# Shaping a minibinder against a bacterial globin

The binder covered a largely helical surface of a globin from the Terrabacteria group. Aromatic and methionine side chains lined much of this patch, with loops and polar residues around it. The starting design had 66 residues and three helices.

Target sequence: MEQTLYDQVGGEPFFEKLVAAFYVAIEQDELLRPMYPEDLEDSKRTMVLFLSQYWGGPTTYMQERGHPRLRMRHAPFRITKMARDHWMIAMSSALESVRSELTVDQFEEMTAYFEMAAHQMRNV

Starting binder: GEPMNAKDRKVYENFIAMNERMLAVATDREDRRAARSDIRMLKRAIRRGRLVNIRHLFAPAFLPYD

All structures and outcomes here were computed, and none was confirmed by experiment. Each candidate added mutations to the working design, the best one so far, and was compared with it.

## 1. F15H + A59L

F15H + A59L left predicted binding unchanged. In the binder's first helix, His15 kept the target's Tyr54 but lost Phe50 and Tyr113. In the third, Leu59 traded target Phe77 for Met72, Ile79 and Met121. Loss and gain may have cancelled, and neither mutation was kept.

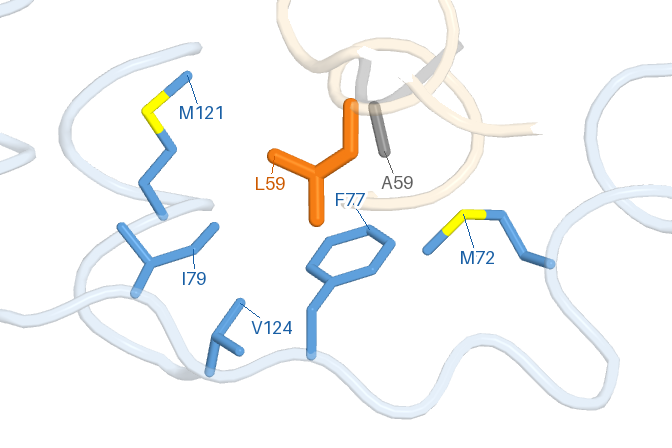
A59L beside target Met72, Phe77, Ile79 and Met121, with the old side chain gray, the new one orange and target residues blue. The close-ups each come from a single predicted structure, whose polar contacts are dashed; the discussion ignores those that don't recur across predictions.

## 2. Y12F + A34I

With Y12F + A34I, the model saw no real difference. Removing the hydroxyl at binder position 12 loosened contact with target Met116. In the second helix, Ile34 met the same target residues as alanine (His67, Arg69 and Leu70), so its bulk reached nothing new. The starting design stayed.

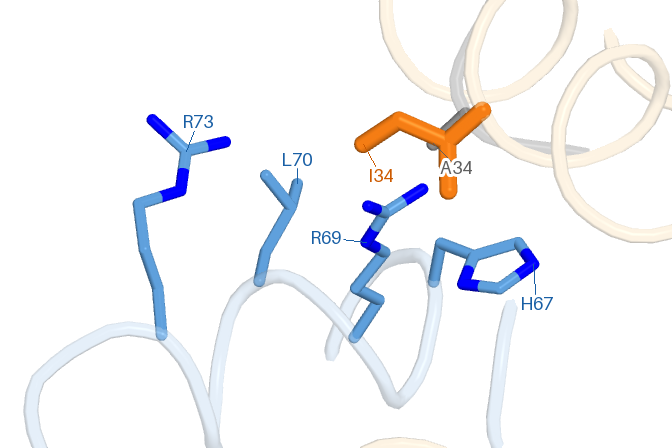
A34I near target His67, Arg69 and Leu70.

## 3. V11I + D66F

V11I + D66F improved predicted binding and became the working design. Binder Ile11 added the target's Ala112 to valine's partners Tyr113 and Met116, though a backbone hydrogen bond to Tyr54 dropped out. At the binder's tail, Phe66 grazed target Ala75, where aspartate had made no stable contact. Extra nonpolar surface may have helped at either site.

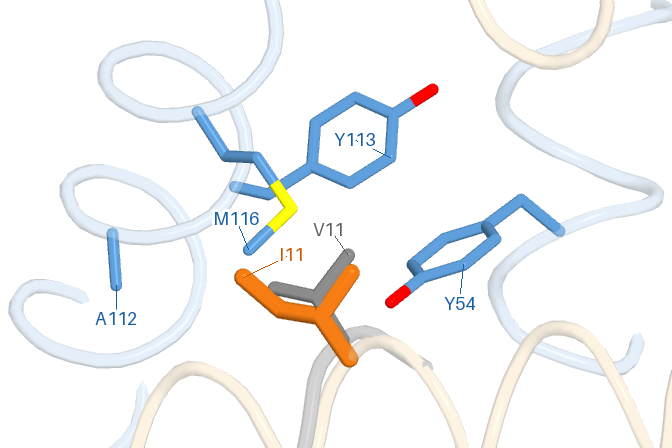
V11I among target Tyr54, Ala112, Tyr113 and Met116.

## 4. K7M + D8V

K7M + D8V was expected neither to help nor to hurt. Early in the binder's first helix, Met7 added target Glu109 to its Ala112 contact, while Val8 lay against Met116 as aspartate had. Replacing these charges with hydrophobic groups brought no net benefit, and the pair was dropped.

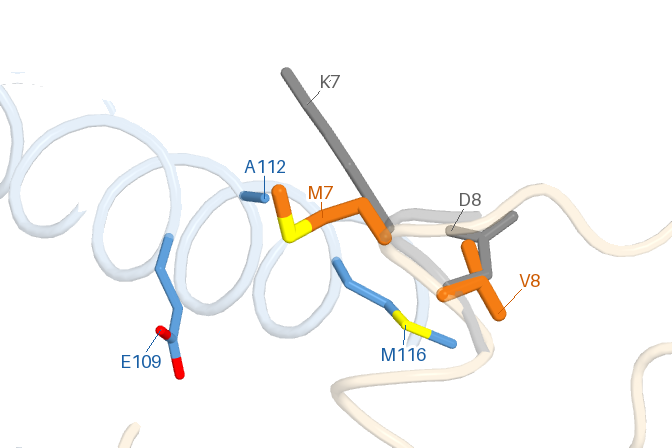
K7M + D8V facing target Glu109, Ala112 and Met116.

## 5. V25A + A34V

Predicted binding held steady with V25A + A34V, which was set aside. Binder position 25 only brushed the target around Thr59 and Met62, before and after. Val34 kept alanine's contacts with target His67, Arg69 and Leu70, again suggesting little reward for size there.

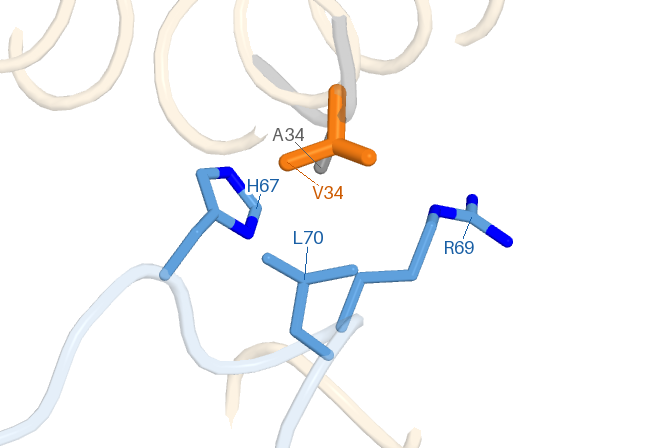
A34V against target His67, Arg69 and Leu70.

## 6. E30D + Y65F

E30D + Y65F was about as likely to bind, by the model, and was not adopted. Binder residue 30 remained at the fringe of target Leu70. In the tail, Phe65 exchanged tyrosine's faint contact with target Arg71 for packing against Phe77, an aromatic pairing that brought no evident gain.

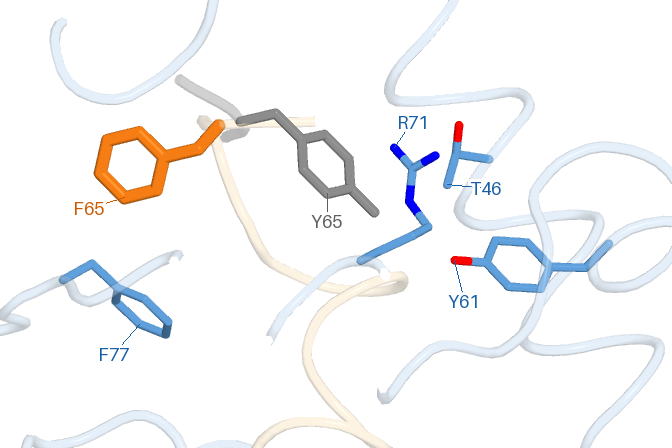
Y65F with target Tyr61, Arg71 and Phe77.

## 7. M22A + D31N

M22A + D31N was expected to help, and both mutations were carried forward. Binder Ala22 kept target Met62 but gave up Gln53 and His67, while neighbouring binder Met18 gained Phe50 and Met62. Asn31, like aspartate, touched target Gly66 and hydrogen-bonded to the His67 backbone. The smaller residue 22 may have let the first helix settle, but its effect was not isolated.

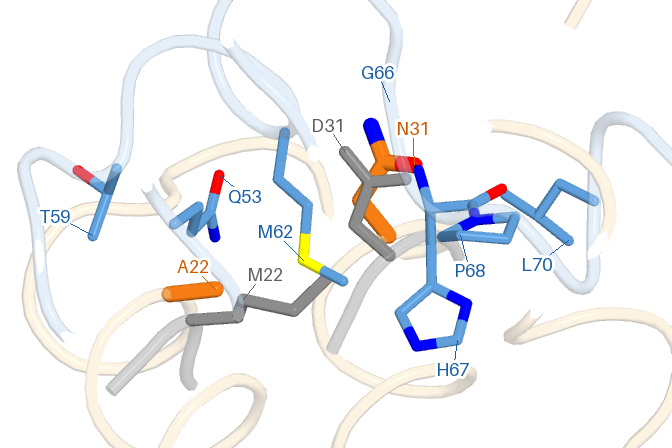
M22A + D31N near target Gln53, Met62, Gly66 and His67.

## 8. F15T + R21W

F15T + R21W reduced predicted binding and was rejected. Binder Phe15 had rested against target Tyr54 and Tyr113, whereas the short threonine scarcely reached Tyr54. Trp21 lay against target Gly56, losing arginine's hydrogen bond to the Gly57 backbone and its contact with Thr59. Either loss could have been responsible.

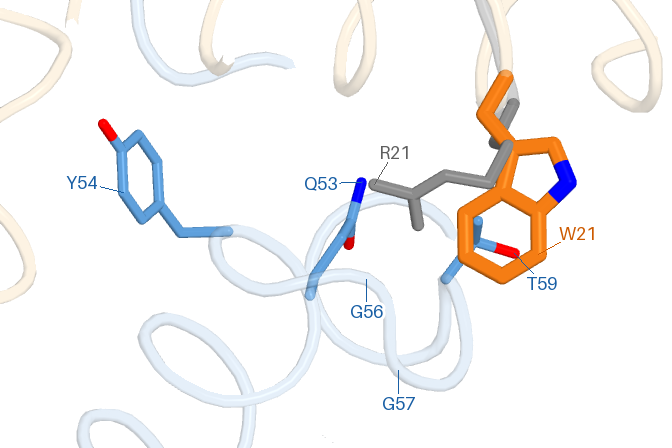
R21W beside target Gly56, Gly57 and Thr59.

## 9. V25L + N31Y

V25L + N31Y was less likely to bind, by the model, and was discarded. Binder Leu25 shifted from target Gln63 to Thr59. Tyr31 touched target Met62, Gly66 and His67 but lacked asparagine's bond to the His67 backbone, and binder Asp38 also lost its hydrogen bond to His67. Added packing apparently could not replace these polar links.

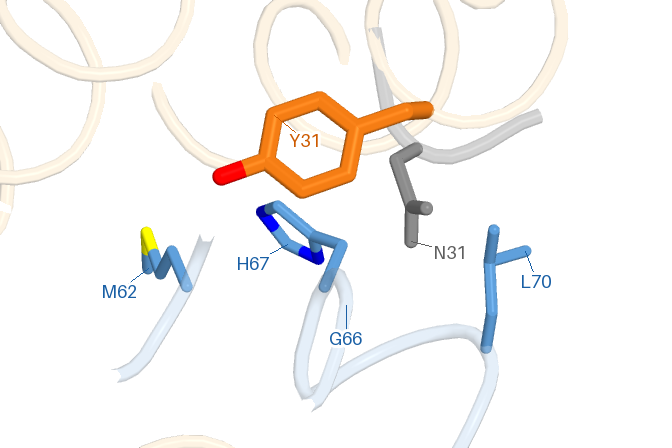
N31Y by target Met62, Gly66 and His67.

## 10. A35M + A61V

Predicted binding improved with A35M + A61V, the next working design. Binder Met35 lay against target Met62 and His67, where alanine had only skimmed His67. In the third helix, Val61 extended alanine's contact with target Phe50 to Trp87, Tyr113 and Phe114. Both plausibly filled spare room, with valine's nonpolar branches suiting an aromatic pocket, but the credit could not be divided.

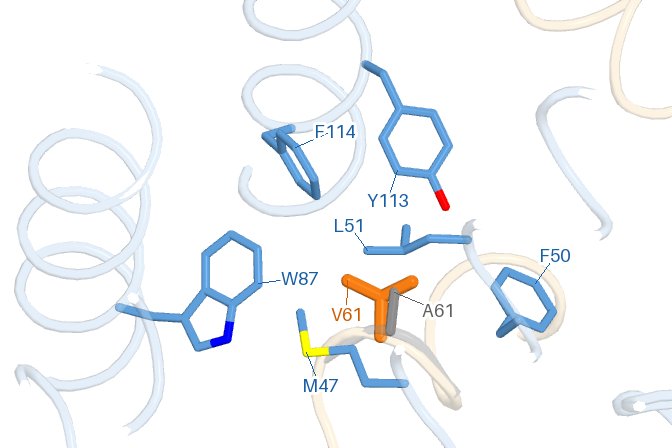
A61V among target Phe50, Trp87, Tyr113 and Phe114.

## 11. N53Q + F62W

N53Q + F62W made no predicted difference and was not retained. Binder loop residue 53 stayed marginal to target Gln120. The larger Trp62 kept target Ile79, Trp87 and Met121 and gained a backbone hydrogen bond to Tyr36, but lost Arg84, Ala117 and Ala118. The site seemed to accept either ring.

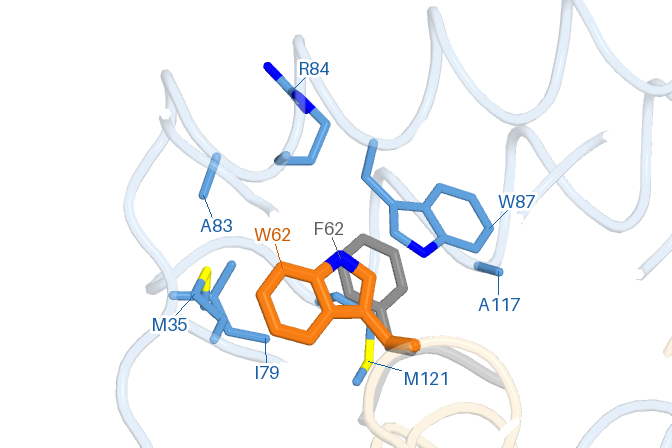
F62W with target Ile79, Arg84, Trp87, Ala117 and Met121.

## 12. E30D + I54P

For E30D + I54P, predicted binding was unchanged, so the working design stood. Binder Asp30 remained peripheral. Proline, which has no backbone NH, lost both the hydrogen bond and the packing that binder Ile54 had made with target Gln120. The contacts did not explain why this cost so little.

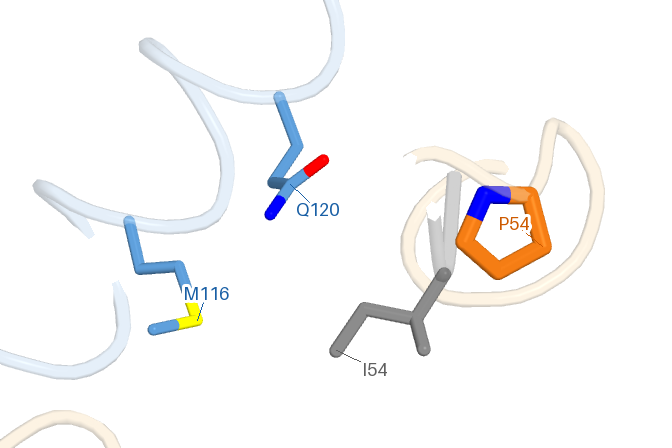
I54P near target Met116 and Gln120.

## 13. N53Q + F66Y

The model rated N53Q + F66Y level with the working design, which stayed. Binder Gln53 again made only glancing contact. By now binder Phe66 sat against target Arg71, Met72, Ala75 and Phe77, with backbone hydrogen bonds to Tyr61, Arg65 and Arg71. Tyrosine preserved all this and added a bond to the Ala75 backbone, without apparent advantage.

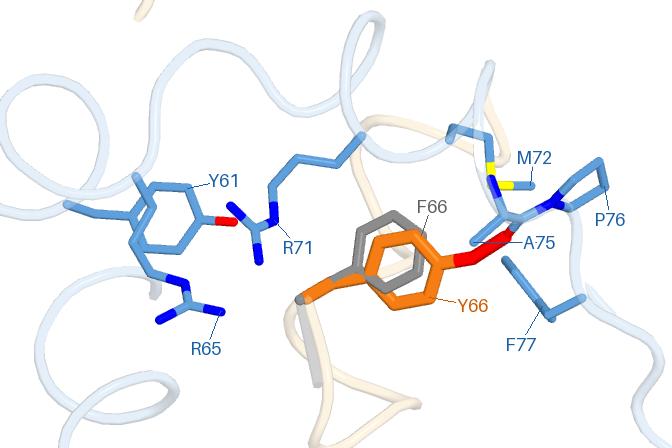
F66Y beside target Arg71, Met72, Ala75 and Phe77.

## 14. M18Y + R21I

M18Y + R21I was expected to hurt and was abandoned. Binder Tyr18 met the same target residues as methionine: Phe50, Gln53, Tyr54 and Met62. Ile21 could not donate arginine's hydrogen bond to the target's Gly57 backbone and hardly reached Thr59. As in candidate 8, suspicion fell on losing Arg21, although the rigid ring at 18 may also have fitted poorly.

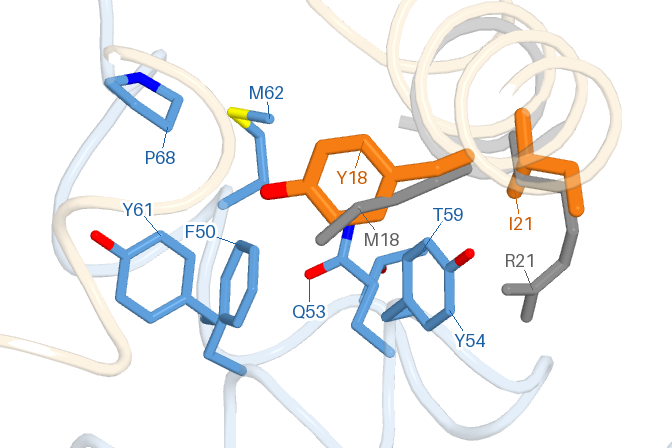
M18Y + R21I facing target Phe50, Gln53, Tyr54, Thr59 and Met62.

## 15. N31D + V61T

N31D + V61T left predicted binding where it was and was passed over. Binder Asp31 kept the bond to the target's His67 backbone, hinting that asparagine had not been essential in candidate 7. Thr61, shaped like valine, lost target Phe50 but retained Trp87, Tyr113 and Phe114, and a new hydrogen bond to Tyr113 may have compensated for its polarity.

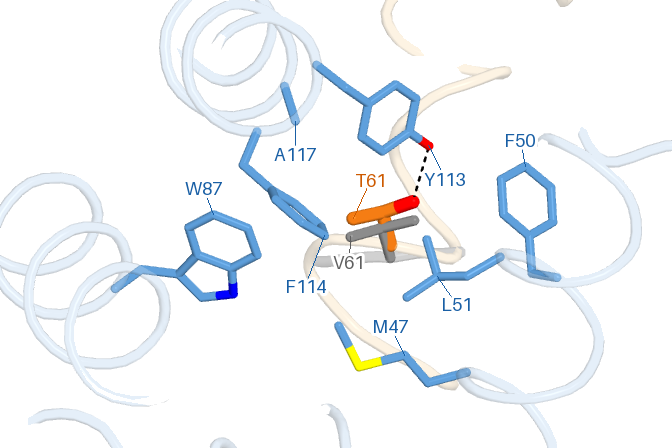
V61T among target Phe50, Trp87, Tyr113 and Phe114.

## 16. D38T + H56N

No change in binding was predicted for D38T + H56N, and neither was kept. Binder Thr38 replaced aspartate's salt bridge to target Arg69 with a hydrogen bond and still bonded to His67, so the charge seemed dispensable. Asn56 touched target Arg69 and Met72, as histidine had.

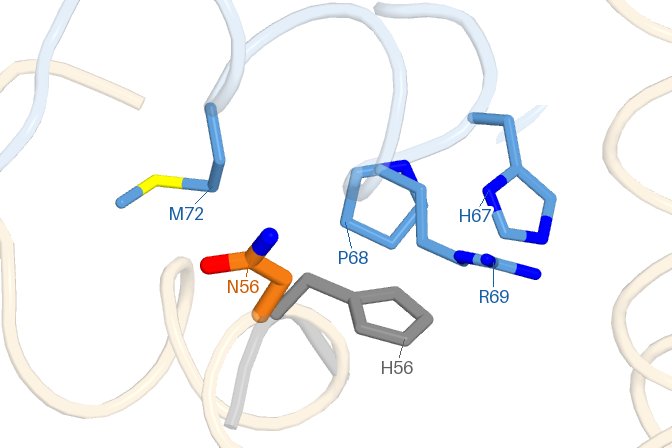
H56N next to target Arg69 and Met72.

## 17. H56D + F58L

With H56D + F58L, predicted binding fell, and the working design remained. Both third-helix residues kept their target partners: Arg69 and Met72 for Asp56, and Tyr113, Met116, Ala117 and Gln120 for Leu58. These contacts offered no explanation, although binder Arg55 lost its backbone bond to Gln120. Leucine may have filled the ring's space less well, or the new charge may have been unwelcome.

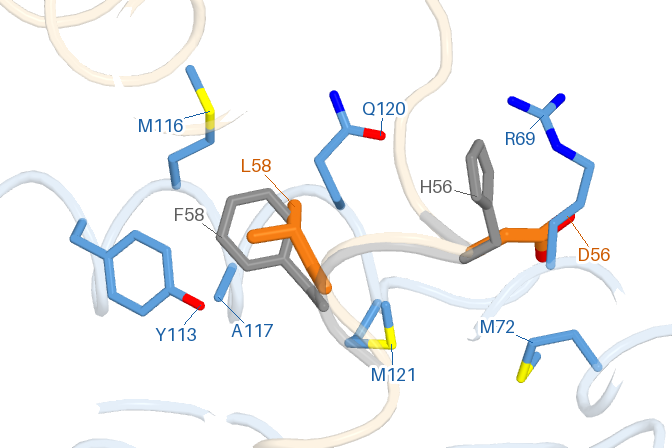
H56D + F58L with target Arg69, Met72, Tyr113, Met116, Ala117 and Gln120.

## 18. V25T + F66L

V25T + F66L was no more or less likely to bind, by the model, and was left behind. Binder Thr25 loosened valine's contact with target Gln63. Leu66 retained only target Met72 and a backbone bond to Arg71, suggesting that the tail's extensive ring contacts were not essential.

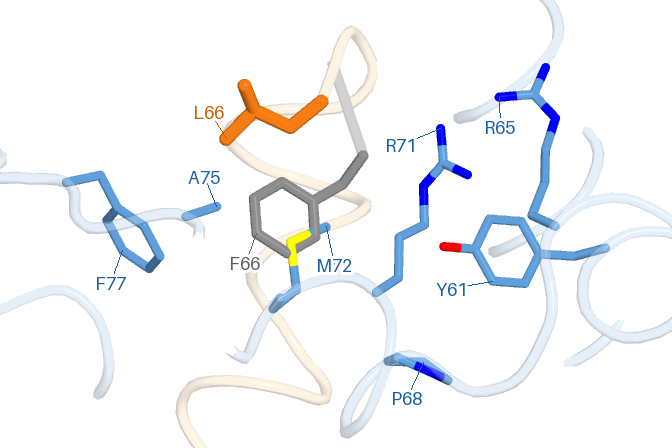
F66L near target Arg71, Met72, Ala75 and Phe77.

## 19. A34S + R55E

Predicted binding stayed the same with A34S + R55E, which was not taken up. Binder Ser34 kept target His67 and traded Leu70 for Arg69. Glu55 lost arginine's packing with target Gln120 and Met121 and gained Met72, while keeping Phe77 and the backbone bond to Gln120. That bond needs no particular side chain, perhaps explaining the tolerated charge reversal.

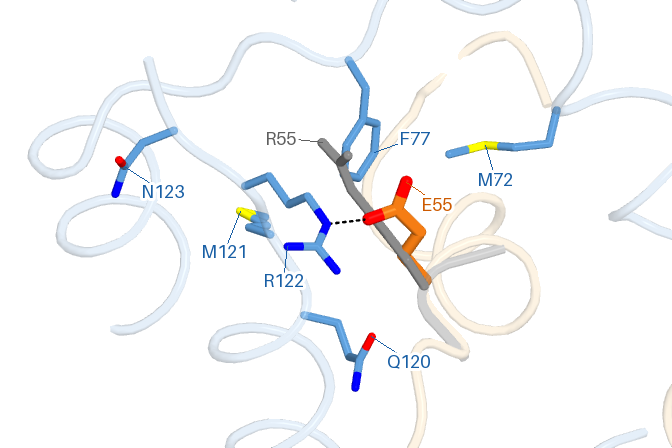
R55E with target Met72, Phe77, Gln120 and Met121.

## What the target wanted from a binder

The best design was candidate 10, carrying V11I + M22A + D31N + A35M + A61V + D66F. Its predicted binding was far better than the starting design's, and its interface was modelled with confidence.

Final binder: GEPMNAKDRKIYENFIAMNERALAVATDRENRRAMRSDIRMLKRAIRRGRLVNIRHLFAPVFLPYF

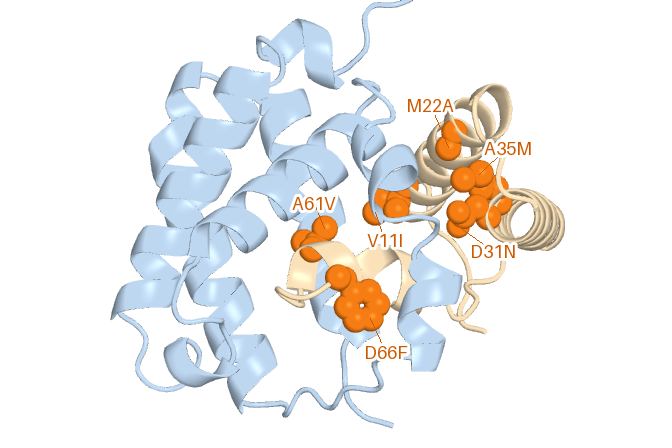
The final complex, with the target pale blue, the binder pale orange and side chains that differ from the start as orange spheres.

The predictions favored a nonpolar core. Binder Ile11, Phe15 and Met18 covered the target's Phe50, Tyr54 and Tyr113 region, while Phe58, Val61 and Phe62 fitted around Trp87, Tyr113, Phe114 and Ala117. Position 61 suited a small branched residue, and 62 an aromatic one. Ala22 and Met35 together lay against target Met62, and the tail accepted phenylalanine, tyrosine or leucine at 66.

Around that core, the predictions favored hydrogen bonds: binder Arg21 to the target's Gly57 backbone, asparagine or aspartate at 31 to the His67 backbone, and a polar residue 38 to His67 and Arg69. The substitutions tried at binder positions 7, 8, 30, 34 and 53 mattered little.

Mutations came in pairs, so the warnings remained tentative. The predictions argued against replacing binder Arg21 with a hydrophobic residue, putting a bulky ring at 31, and combining Asp56 with Leu58. Thr15, Tyr18 and Leu25 in the binder shared the suspicion, having appeared only in candidates with reduced predicted binding.